# Shaping a minibinder for MucR

The target, putative transcriptional regulatory protein MucR from Alphaproteobacteria: MSEPAGKGFVEMAAGIVSAYVSNNTVPPSEIPGLIAQVHAALLRVATGAEQPVEATRPAVPVKKSMTSEYLVCLEDGKRFKSLKRHLRSRYNMSPEQYREKWGLPADYPMVAPNYAVARSQLAKKMGLGQQRRRGKR

The starting binder, 91 residues long: SKEEELEEVIEEAEDIKENFNIEELEEFIAFLERILEMMKKLLERLKKKGKKSLKDKIEYIEMVIKTLEIMIEIYKERLERLKKEEAAKNQ

Backbone model:
């Protein structure tokens, strides 16, 4: 019998279910639903989002997704000063994938402007502090 | 009762993946068989330890195995029905 593509993924998925039911008492009537949910979730990870979640509509209008103080994630409507970590941890999505999905320009920010400015000002302050320390010599 | 629990498992399994085609059912059955294999190996390890403190866990794992076996039986029967229907359609 030839091995199907993704056998390693199926083995990992089966291990997750086995570990969960081994460490948690699950009523028999809930076991089929649990297994189906894990199967569906892991297929989403392996192949991308399920079709209903291939959102055709952003959570907010794109024009309202950017403010000087925060960005609004088009996937879920939540506010962030920086999107990169959120997209990676929650959606396993790169900034490039996010921009492509929503038809955003290549320069669409991943960091809110005021936060980017504050970071730059802090770096400048640190450099100015070093220069001042040096100048006292 | 055990009969009521079994009936609930059967009912839940029948509702799950009702619209799967042949290929999807085959993949899901293979997935269930991998889980079953892992649980049987775990059961063997627990029984080898022979500790009375593991009695409840052993009984629980046996119940999980039985539930998996019931699911696999239901889905294999559905798979055979779908294959028979496809073969008849192609005649």
């Amino acid at each position: 019998m030839s091995e199907p593509a993704g056998k390693g993924f199926v083995e990992m998925a089966a291990g997750i279910v086995s570990a969960y039911v081994s460490n948690n008492t699950v009523p028999p009537s809930e076991i089929p639903g649990l297994i189906a949910q894990v199967h569906a979730a892991l297929l989403r990870v392996a192949t991308g989002a399920e079709q209903p979640v291939e959102a055709t509509r952003p959570a907010v209008p794109v024009k309202k997704s950017m403010t000087s103080e925060y960005l609004v994630c088009l996937e879920d409507g939540k506010r962030f000063k920086s999107l990169k970590r959120h997209l990676r941890s929650r959606y396993n999505m790169s900034p490039e994938q996010y921009r492509e999905k929503w038809g955003l320009p290549a320069d669409y920010p991943m960091v809110a402007p005021n936060y980017a400015v504050a970071r730059s000002q802090l770096a400048k302050k640190m450099g100015l502090g070093q220069q001042r320390r040096r100048g006292k010599r | 009762s055990k009969e009521e629990e079994l009936e609930e498992v059967i009912e839940e399994a029948e509702d799950i993946k009702e619209n799967f085609n042949i290929e999807e059912l085959e993949e899901f059955i293979a997935f269930l068989e991998r889980i079953l294999e892992m649980m049987k190996k775990l059961l063997e390890r627990l029984k080898k330890k022979g500790k009375k403190s593991l009695k409840d866990k052993i009984e629980y794992i046996e119940m999980v195995i039985k539930t998996l076996e019931i699911m696999i039986e239901i889905y294999k029967e559905r798979l055979e029905r779908l294959k028979k229907e496809e073969a008849a359609k192609n005649q």

The binder's helix 2 lies on a mostly nonpolar surface that includes target A14, V17 and I35, while helices 1 and 3 flank target P28 and P32. Nothing here is measured: the structures and their effects on binding all come from computation.

Each round makes swaps in the baseline, the best design so far. Residues belong to the binder unless marked as the target's.

## The helical face and its rim

Problem: What do E8D and A13L, a shorter acid and a larger nonpolar residue in helix 1, do together?

Solution: Predicted binding is reduced, so the baseline stays. Originally E8 rests on target S29 and A13 grazes target P32. Leucine may crowd the proline, but the variant has no reliable pose to confirm it.

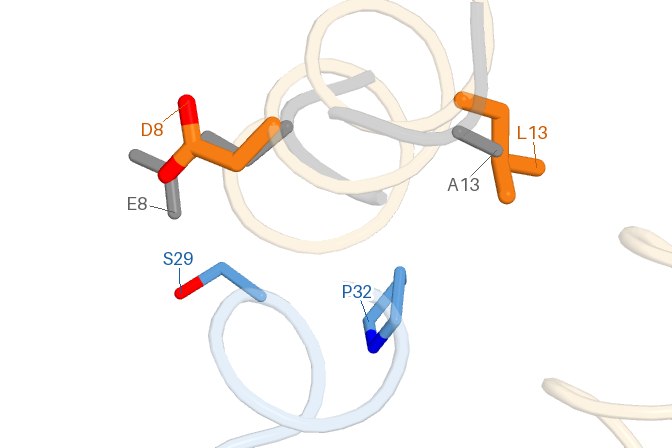
E8D and A13L near target S29 and P32, with old side chains gray, new ones orange and target residues blue. The close-ups each come from a single predicted structure, whose polar contacts are dashed; the text counts only contacts that most of the models share.

Problem: How do E8A and V9L in helix 1 fare with F31E in helix 2?

Solution: They greatly reduce predicted binding and are dropped. V9 normally meets target P28, and F31 nestles among target V10, A13, A14, I35 and H39. The new pose is uncertain, but burying a charge in that mostly nonpolar pocket is a likely cost.

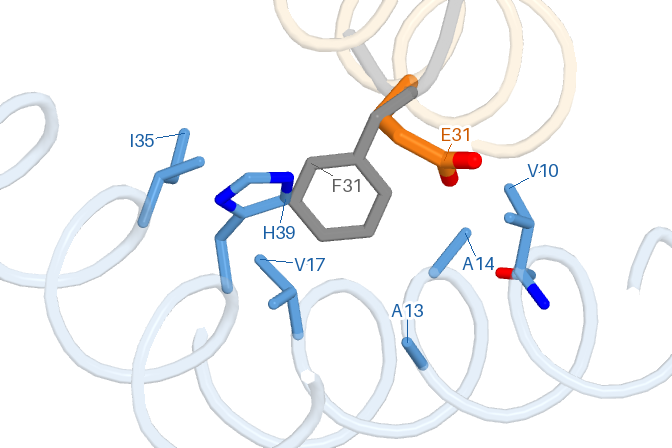
F31E overlaid beside target V10, A13, A14, I35 and H39.

Problem: What if helix 1 takes a charge reversal, E5K, and an aromatic ring, I16F?

Solution: Predicted binding is reduced, and neither stays. E5 lies against target P28, and I16 against target P32 and A36. The ring may be too bulky, though the variant cannot be placed with confidence.

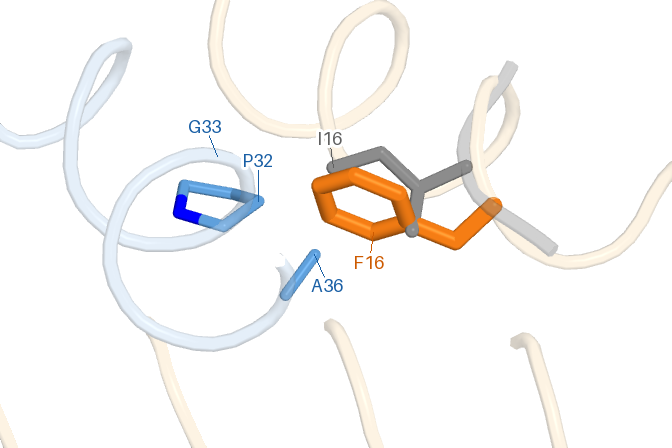
I16F overlaid beside target P32, G33 and A36.

Problem: What comes of enlarging one side chain with E5Y and trimming another with I35A?

Solution: Predicted binding is essentially unchanged, and the baseline holds. Y5 still meets target P28. A35 keeps target A14 but loses target V17 and I35, while F31 picks up target V17, perhaps compensating.

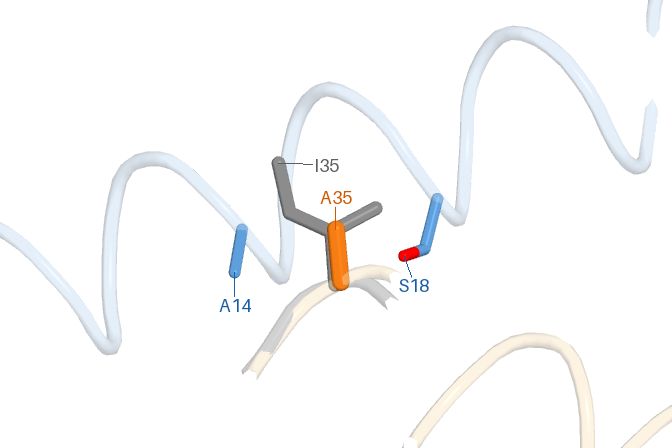
I35A with target A14 and S18.

Problem: How does the binder respond when F28N and Y60L remove rings from helices 2 and 3?

Solution: Predicted binding is sharply reduced, with no dependable pose, and the pair is discarded. F28 covers target I35, A36 and H39, while Y60 hydrogen-bonds to the backbone of target V21, N24 and V26. Asparagine offers less nonpolar surface and leucine's side chain cannot hydrogen-bond, so either could be responsible.

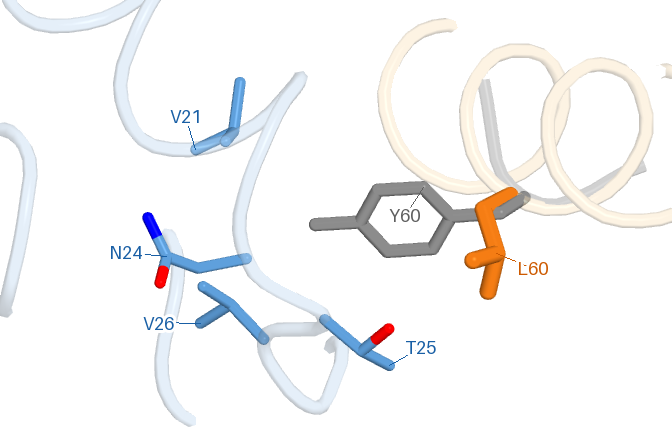
Y60L overlaid beside target V21, N24, T25 and V26.

Problem: What follows from E5I combined with K57Q and T67Y in helix 3?

Solution: Predicted binding is greatly reduced, leaving the baseline in place. K57 bonds to the backbone of target S22, and T67 sits against target I31. Glutamine may fall short or tyrosine may clash, but the new arrangement is unresolved.

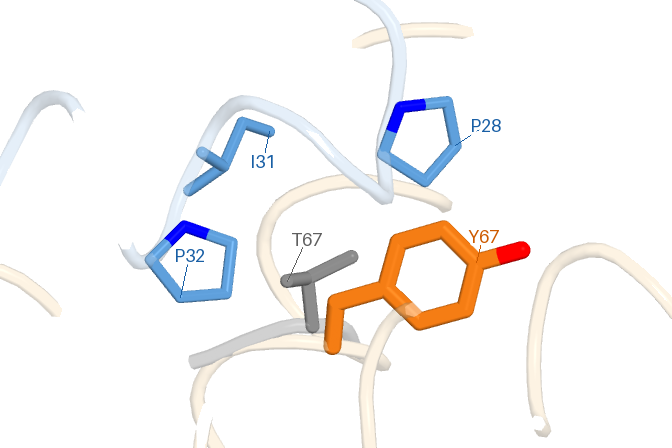
T67Y overlaid beside target P28, I31 and P32.

Problem: Do two nonpolar exchanges in helix 2, F31L and L42M, matter?

Solution: Predicted binding is greatly improved, making this the baseline. L31 touches the same target residues as F31, and M42 settles against target S22, which leucine only brushed. In helix 1, L6 gains target A123 and E7 hydrogen-bonds to target S120. A smaller pocket residue may help the binder seat itself, though the swaps are not separated.

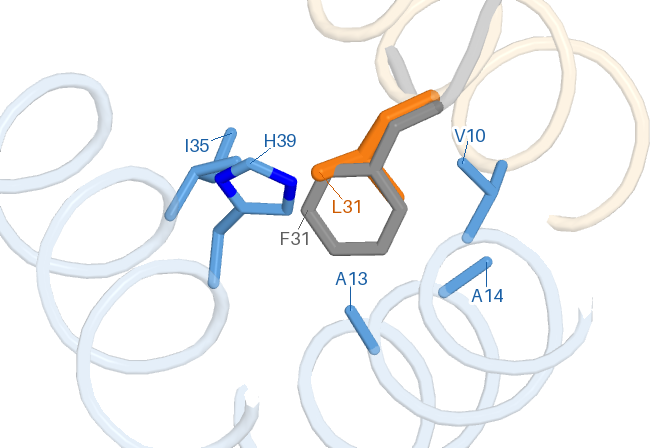
F31L among target V10, A13, A14, I35 and H39.

## Helix 1 and the bonds to the target's backbone

Problem: What happens with E3D and L6Q early in helix 1, plus L68F in helix 3?

Solution: Predicted binding is strongly reduced, and all three are dropped. Position 3 loses target K124, and position 6 loses target A123 and M126. F68 reaches target I31 and I35, but binder L31 and I35 both lose target I35, suggesting that the ring displaces existing packing.

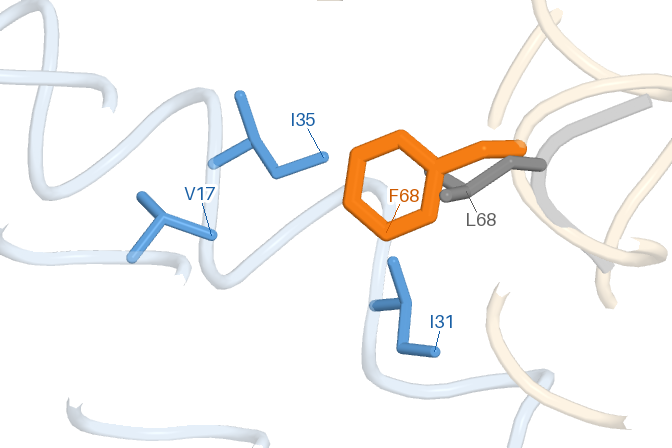
L68F with target V17, I31 and I35.

Problem: How does Y60L behave when paired with E14I in helix 1?

Solution: Again predicted binding is greatly reduced, so the baseline stands. E14 ordinarily touches target Y115, and no trustworthy pose emerges after the swaps. Both Y60L rounds fit a need for hydrogen bonding at position 60, although neither isolates it.

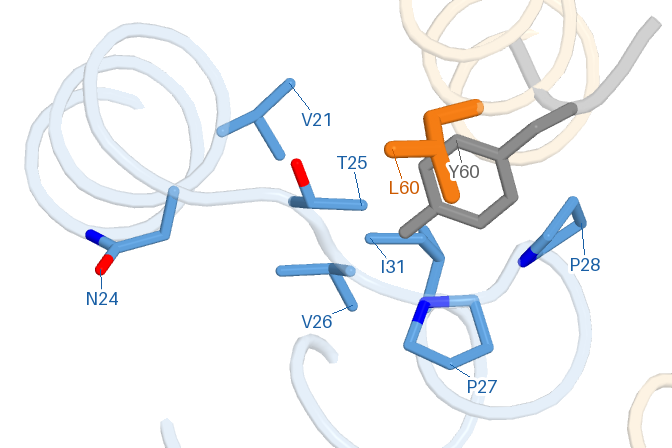
Y60L with target V21, N24, T25 and V26.

Problem: What do F28Y and Y60H do by trading one ring for another at each site?

Solution: They improve predicted binding and join the baseline. Y28 keeps target I35 and H39 and adds a hydrogen bond to the backbone of target A36. H60 preserves the bonds to target V21, N24 and V26. The new hydroxyl at 28 plausibly helps, but the credit belongs to the pair.

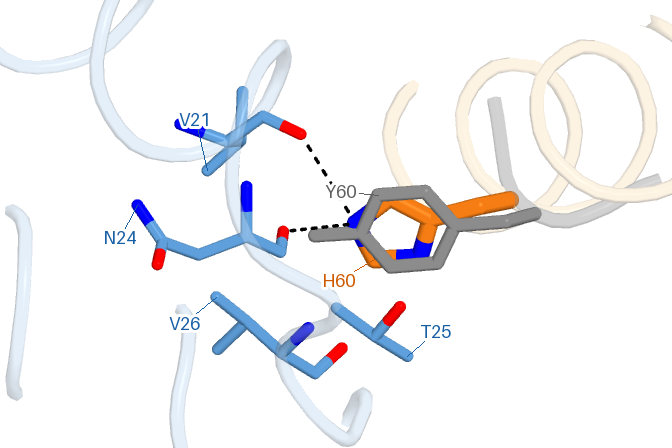
Y60H beside target V21, N24, T25 and V26.

Problem: What if E12Q and D15N turn two helix 1 acids into amides?

Solution: Predicted binding is about the same, so neither is adopted. Q12 keeps target P32 but gives up a salt bridge to target K84. N15 loses target R85 and bonds to the backbone of target K81 and S82, which may balance the losses.

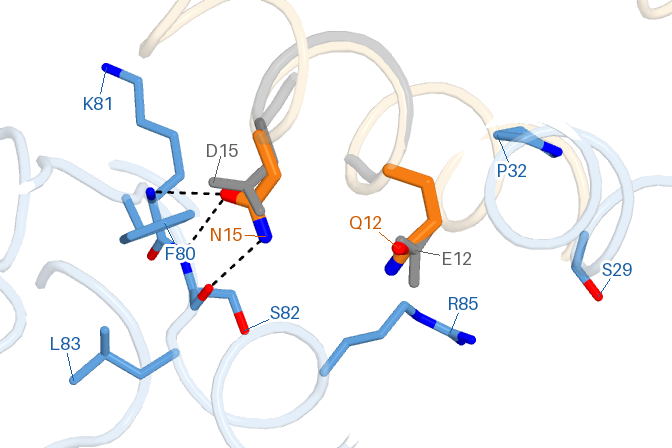
E12Q and D15N near target P32, K81, S82 and R85.

Problem: Where do a shorter acid, E11D, and a reversed charge, E27K, lead?

Solution: To greatly reduced predicted binding, and both are set aside. D11 retains the salt bridge to target R119 and adds hydrogen bonds to target Y115. In helix 2, K27 loses glutamate's bond to the backbone of target A5. That loss, with others along helix 1, may outweigh the gains.

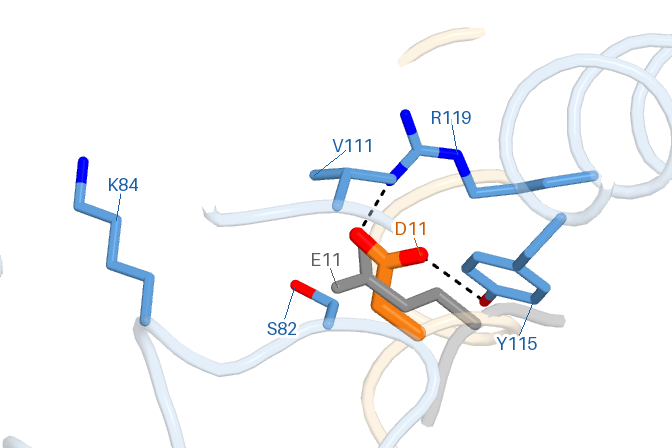
E11D near target Y115 and R119.

Problem: What is the effect of restoring two starting residues with L31F and H60Y?

Solution: Predicted binding is reduced, so L31 and H60 remain. F31 adds target I35 and Y60 keeps the backbone bonds, but Y28 loses target I35 and V64 loses target V21. The larger rings may disturb their neighbours.

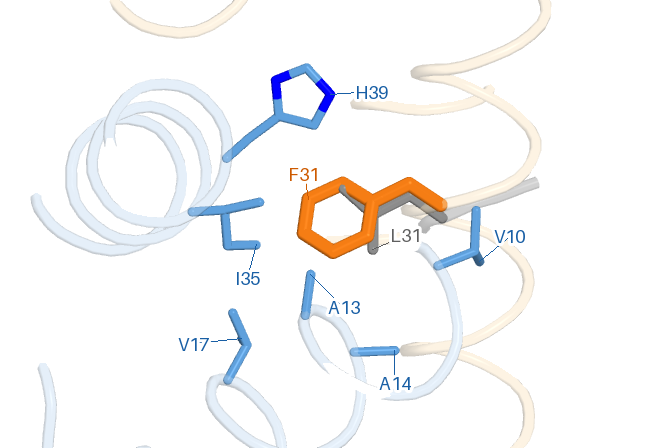
L31F among target A13, A14, I35 and H39.

Problem: How do D15N and E18M in helix 1 combine with K66A in helix 3?

Solution: They leave predicted binding roughly unchanged and are not kept. N15 trades target R85 for target F80, while M18 adds target R79 but loses a backbone bond to target K81. These exchanges may cancel, and position 66 hardly engages the target either way.

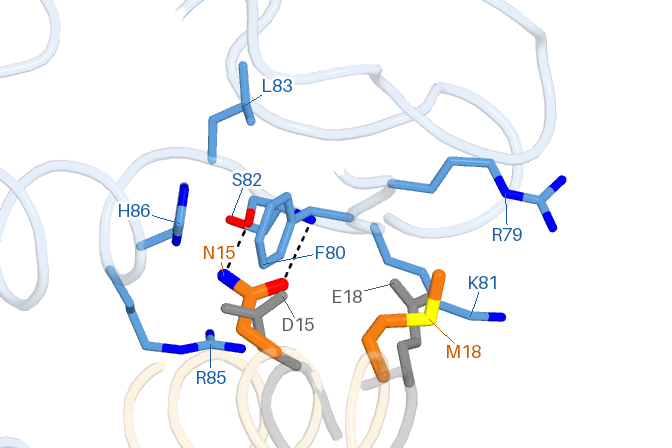
D15N and E18M along target R79, F80, K81 and S82.

## Around the target's I31 and P32, and out to the edges

Problem: What results from a small amide, Y28N, alongside a long cation, T67R?

Solution: Predicted binding is heavily reduced, no clear pose forms, and the baseline stays. Y28N removes the ring lying on target I35 and H39, while T67R puts bulk and charge beside target I31. Either could hurt, consistent with the F28N and T67Y rounds.

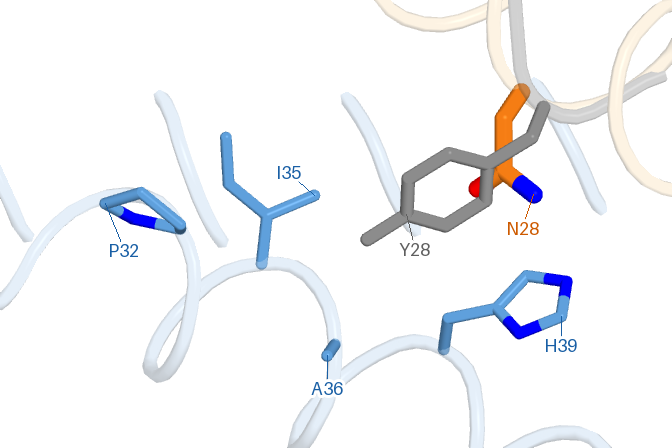
Y28N overlaid beside target I35, A36 and H39.

Problem: Do M42Y in helix 2 and I74M in helix 3 shift the balance?

Solution: Predicted binding is nearly unchanged, and neither carries forward. Y42 meets target S22 as methionine does, suggesting room at this edge. M74 only skims target M126, where isoleucine makes fuller contact.

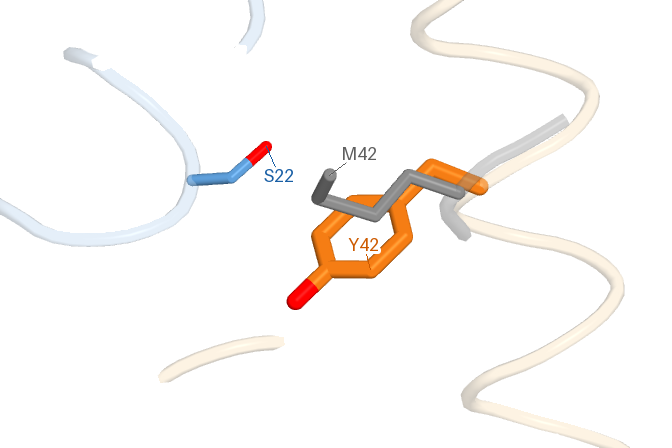
M42Y next to target S22.

Problem: What about H60Y accompanied by D15E and A30S?

Solution: Predicted binding is effectively unchanged, so the baseline holds. Y60 makes the same backbone bonds, E15 keeps target R85 but loses target S22, and position 30 still just brushes target V10. Either ring seems acceptable at 60, which points tentatively to L31F as the cost in the earlier double reversion.

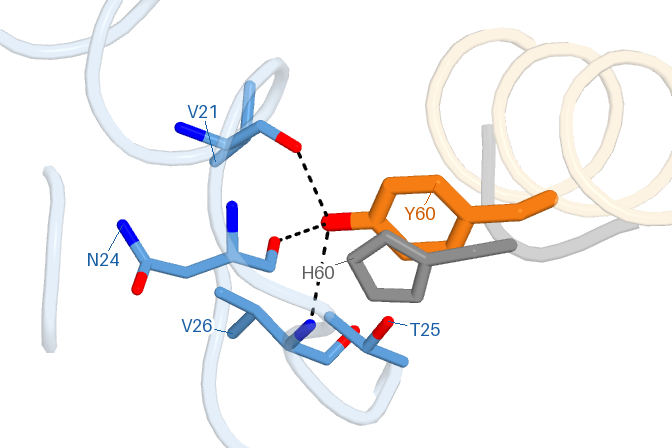
H60Y with target V21, N24, T25 and V26.

Problem: How does one swap per helix, E12Q, E27V and M71Q, turn out?

Solution: Predicted binding is improved, and all three enter the baseline. Q12 loses the salt bridge to target K84 but bonds to the backbone of target S29 and touches target R85. V27 replaces a hydrogen bond to target A5 with packing, and Q71 keeps target P32 while releasing target I35. The contacts do not single out a cause.

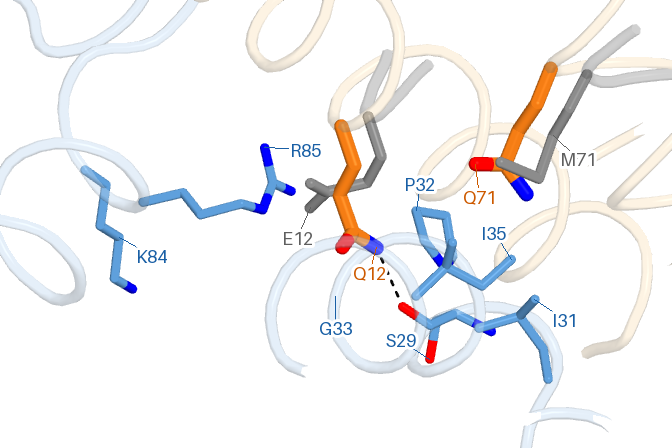
E12Q and M71Q near target S29, P32, I35 and R85.

Problem: What do two modest nonpolar changes, I16L and V27A, bring?

Solution: They reduce predicted binding and are dropped. L16 loses target P32 and A27 loses target A5, although N19 gains target K78 and R79. Side-chain shape at 16 and reach at 27 may both count.

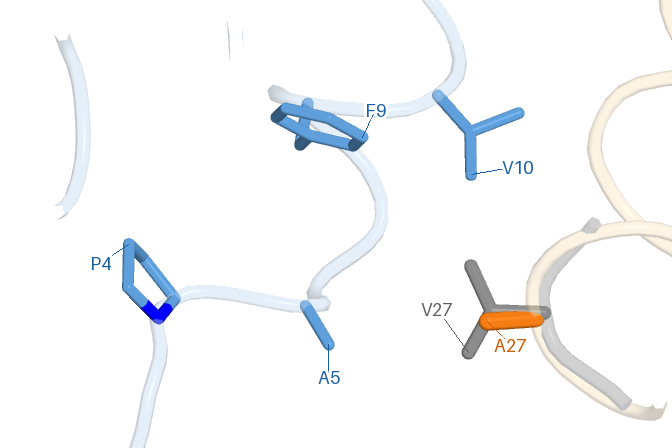
V27A near target P4, A5, F9 and V10.

## The whole interface

The best design carries E12Q, E27V, F28Y, F31L, L42M, Y60H and M71Q. Its modelled interface is confident, and its predicted binding is greatly improved over the start.

Its sequence: SKEEELEEVIEQAEDIKENFNIEELEVYIALLERILEMMKKMLERLKKKGKKSLKDKIEHIEMVIKTLEIQIEIYKERLERLKKEEAAKNQ

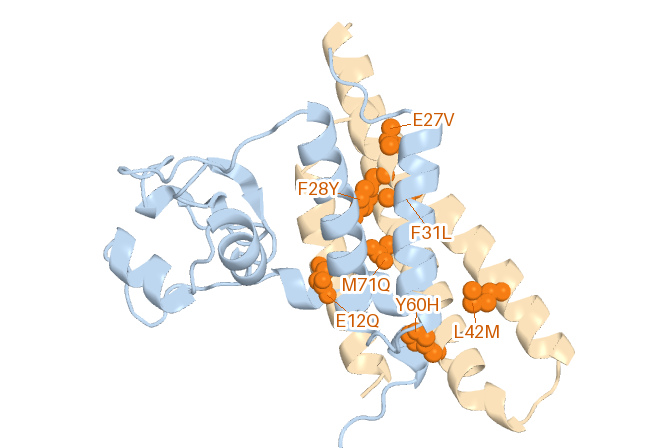
The final complex, with the target pale blue, the binder pale orange and side chains that differ from the start as orange spheres.

The predictions favor a nonpolar helix 2 face over target A13, A14, V17 and I35, with leucine at 31 and a ring at 28, preferably a tyrosine that can bond to the backbone of target A36. Methionine or tyrosine suits position 42, and valine at 27 reaches target A5. In helix 3, they favor histidine or tyrosine at 60 to hydrogen-bond to the target's backbone, and a compact threonine at 67. Helix 1 does best with nonpolar L6 and I16, while its E11 and D15 pair with target R119 and R85. Glutamines at 12 and 71 fit beside target P32.

Because the swaps come in groups, the cautions are inferences. The predictions disfavor a charge at 31, asparagine at 28, leucine at 60, bulky residues at 67, and lysine or alanine at 27. They also disfavor adding a ring near target I35 where it costs neighbouring side chains their own contacts.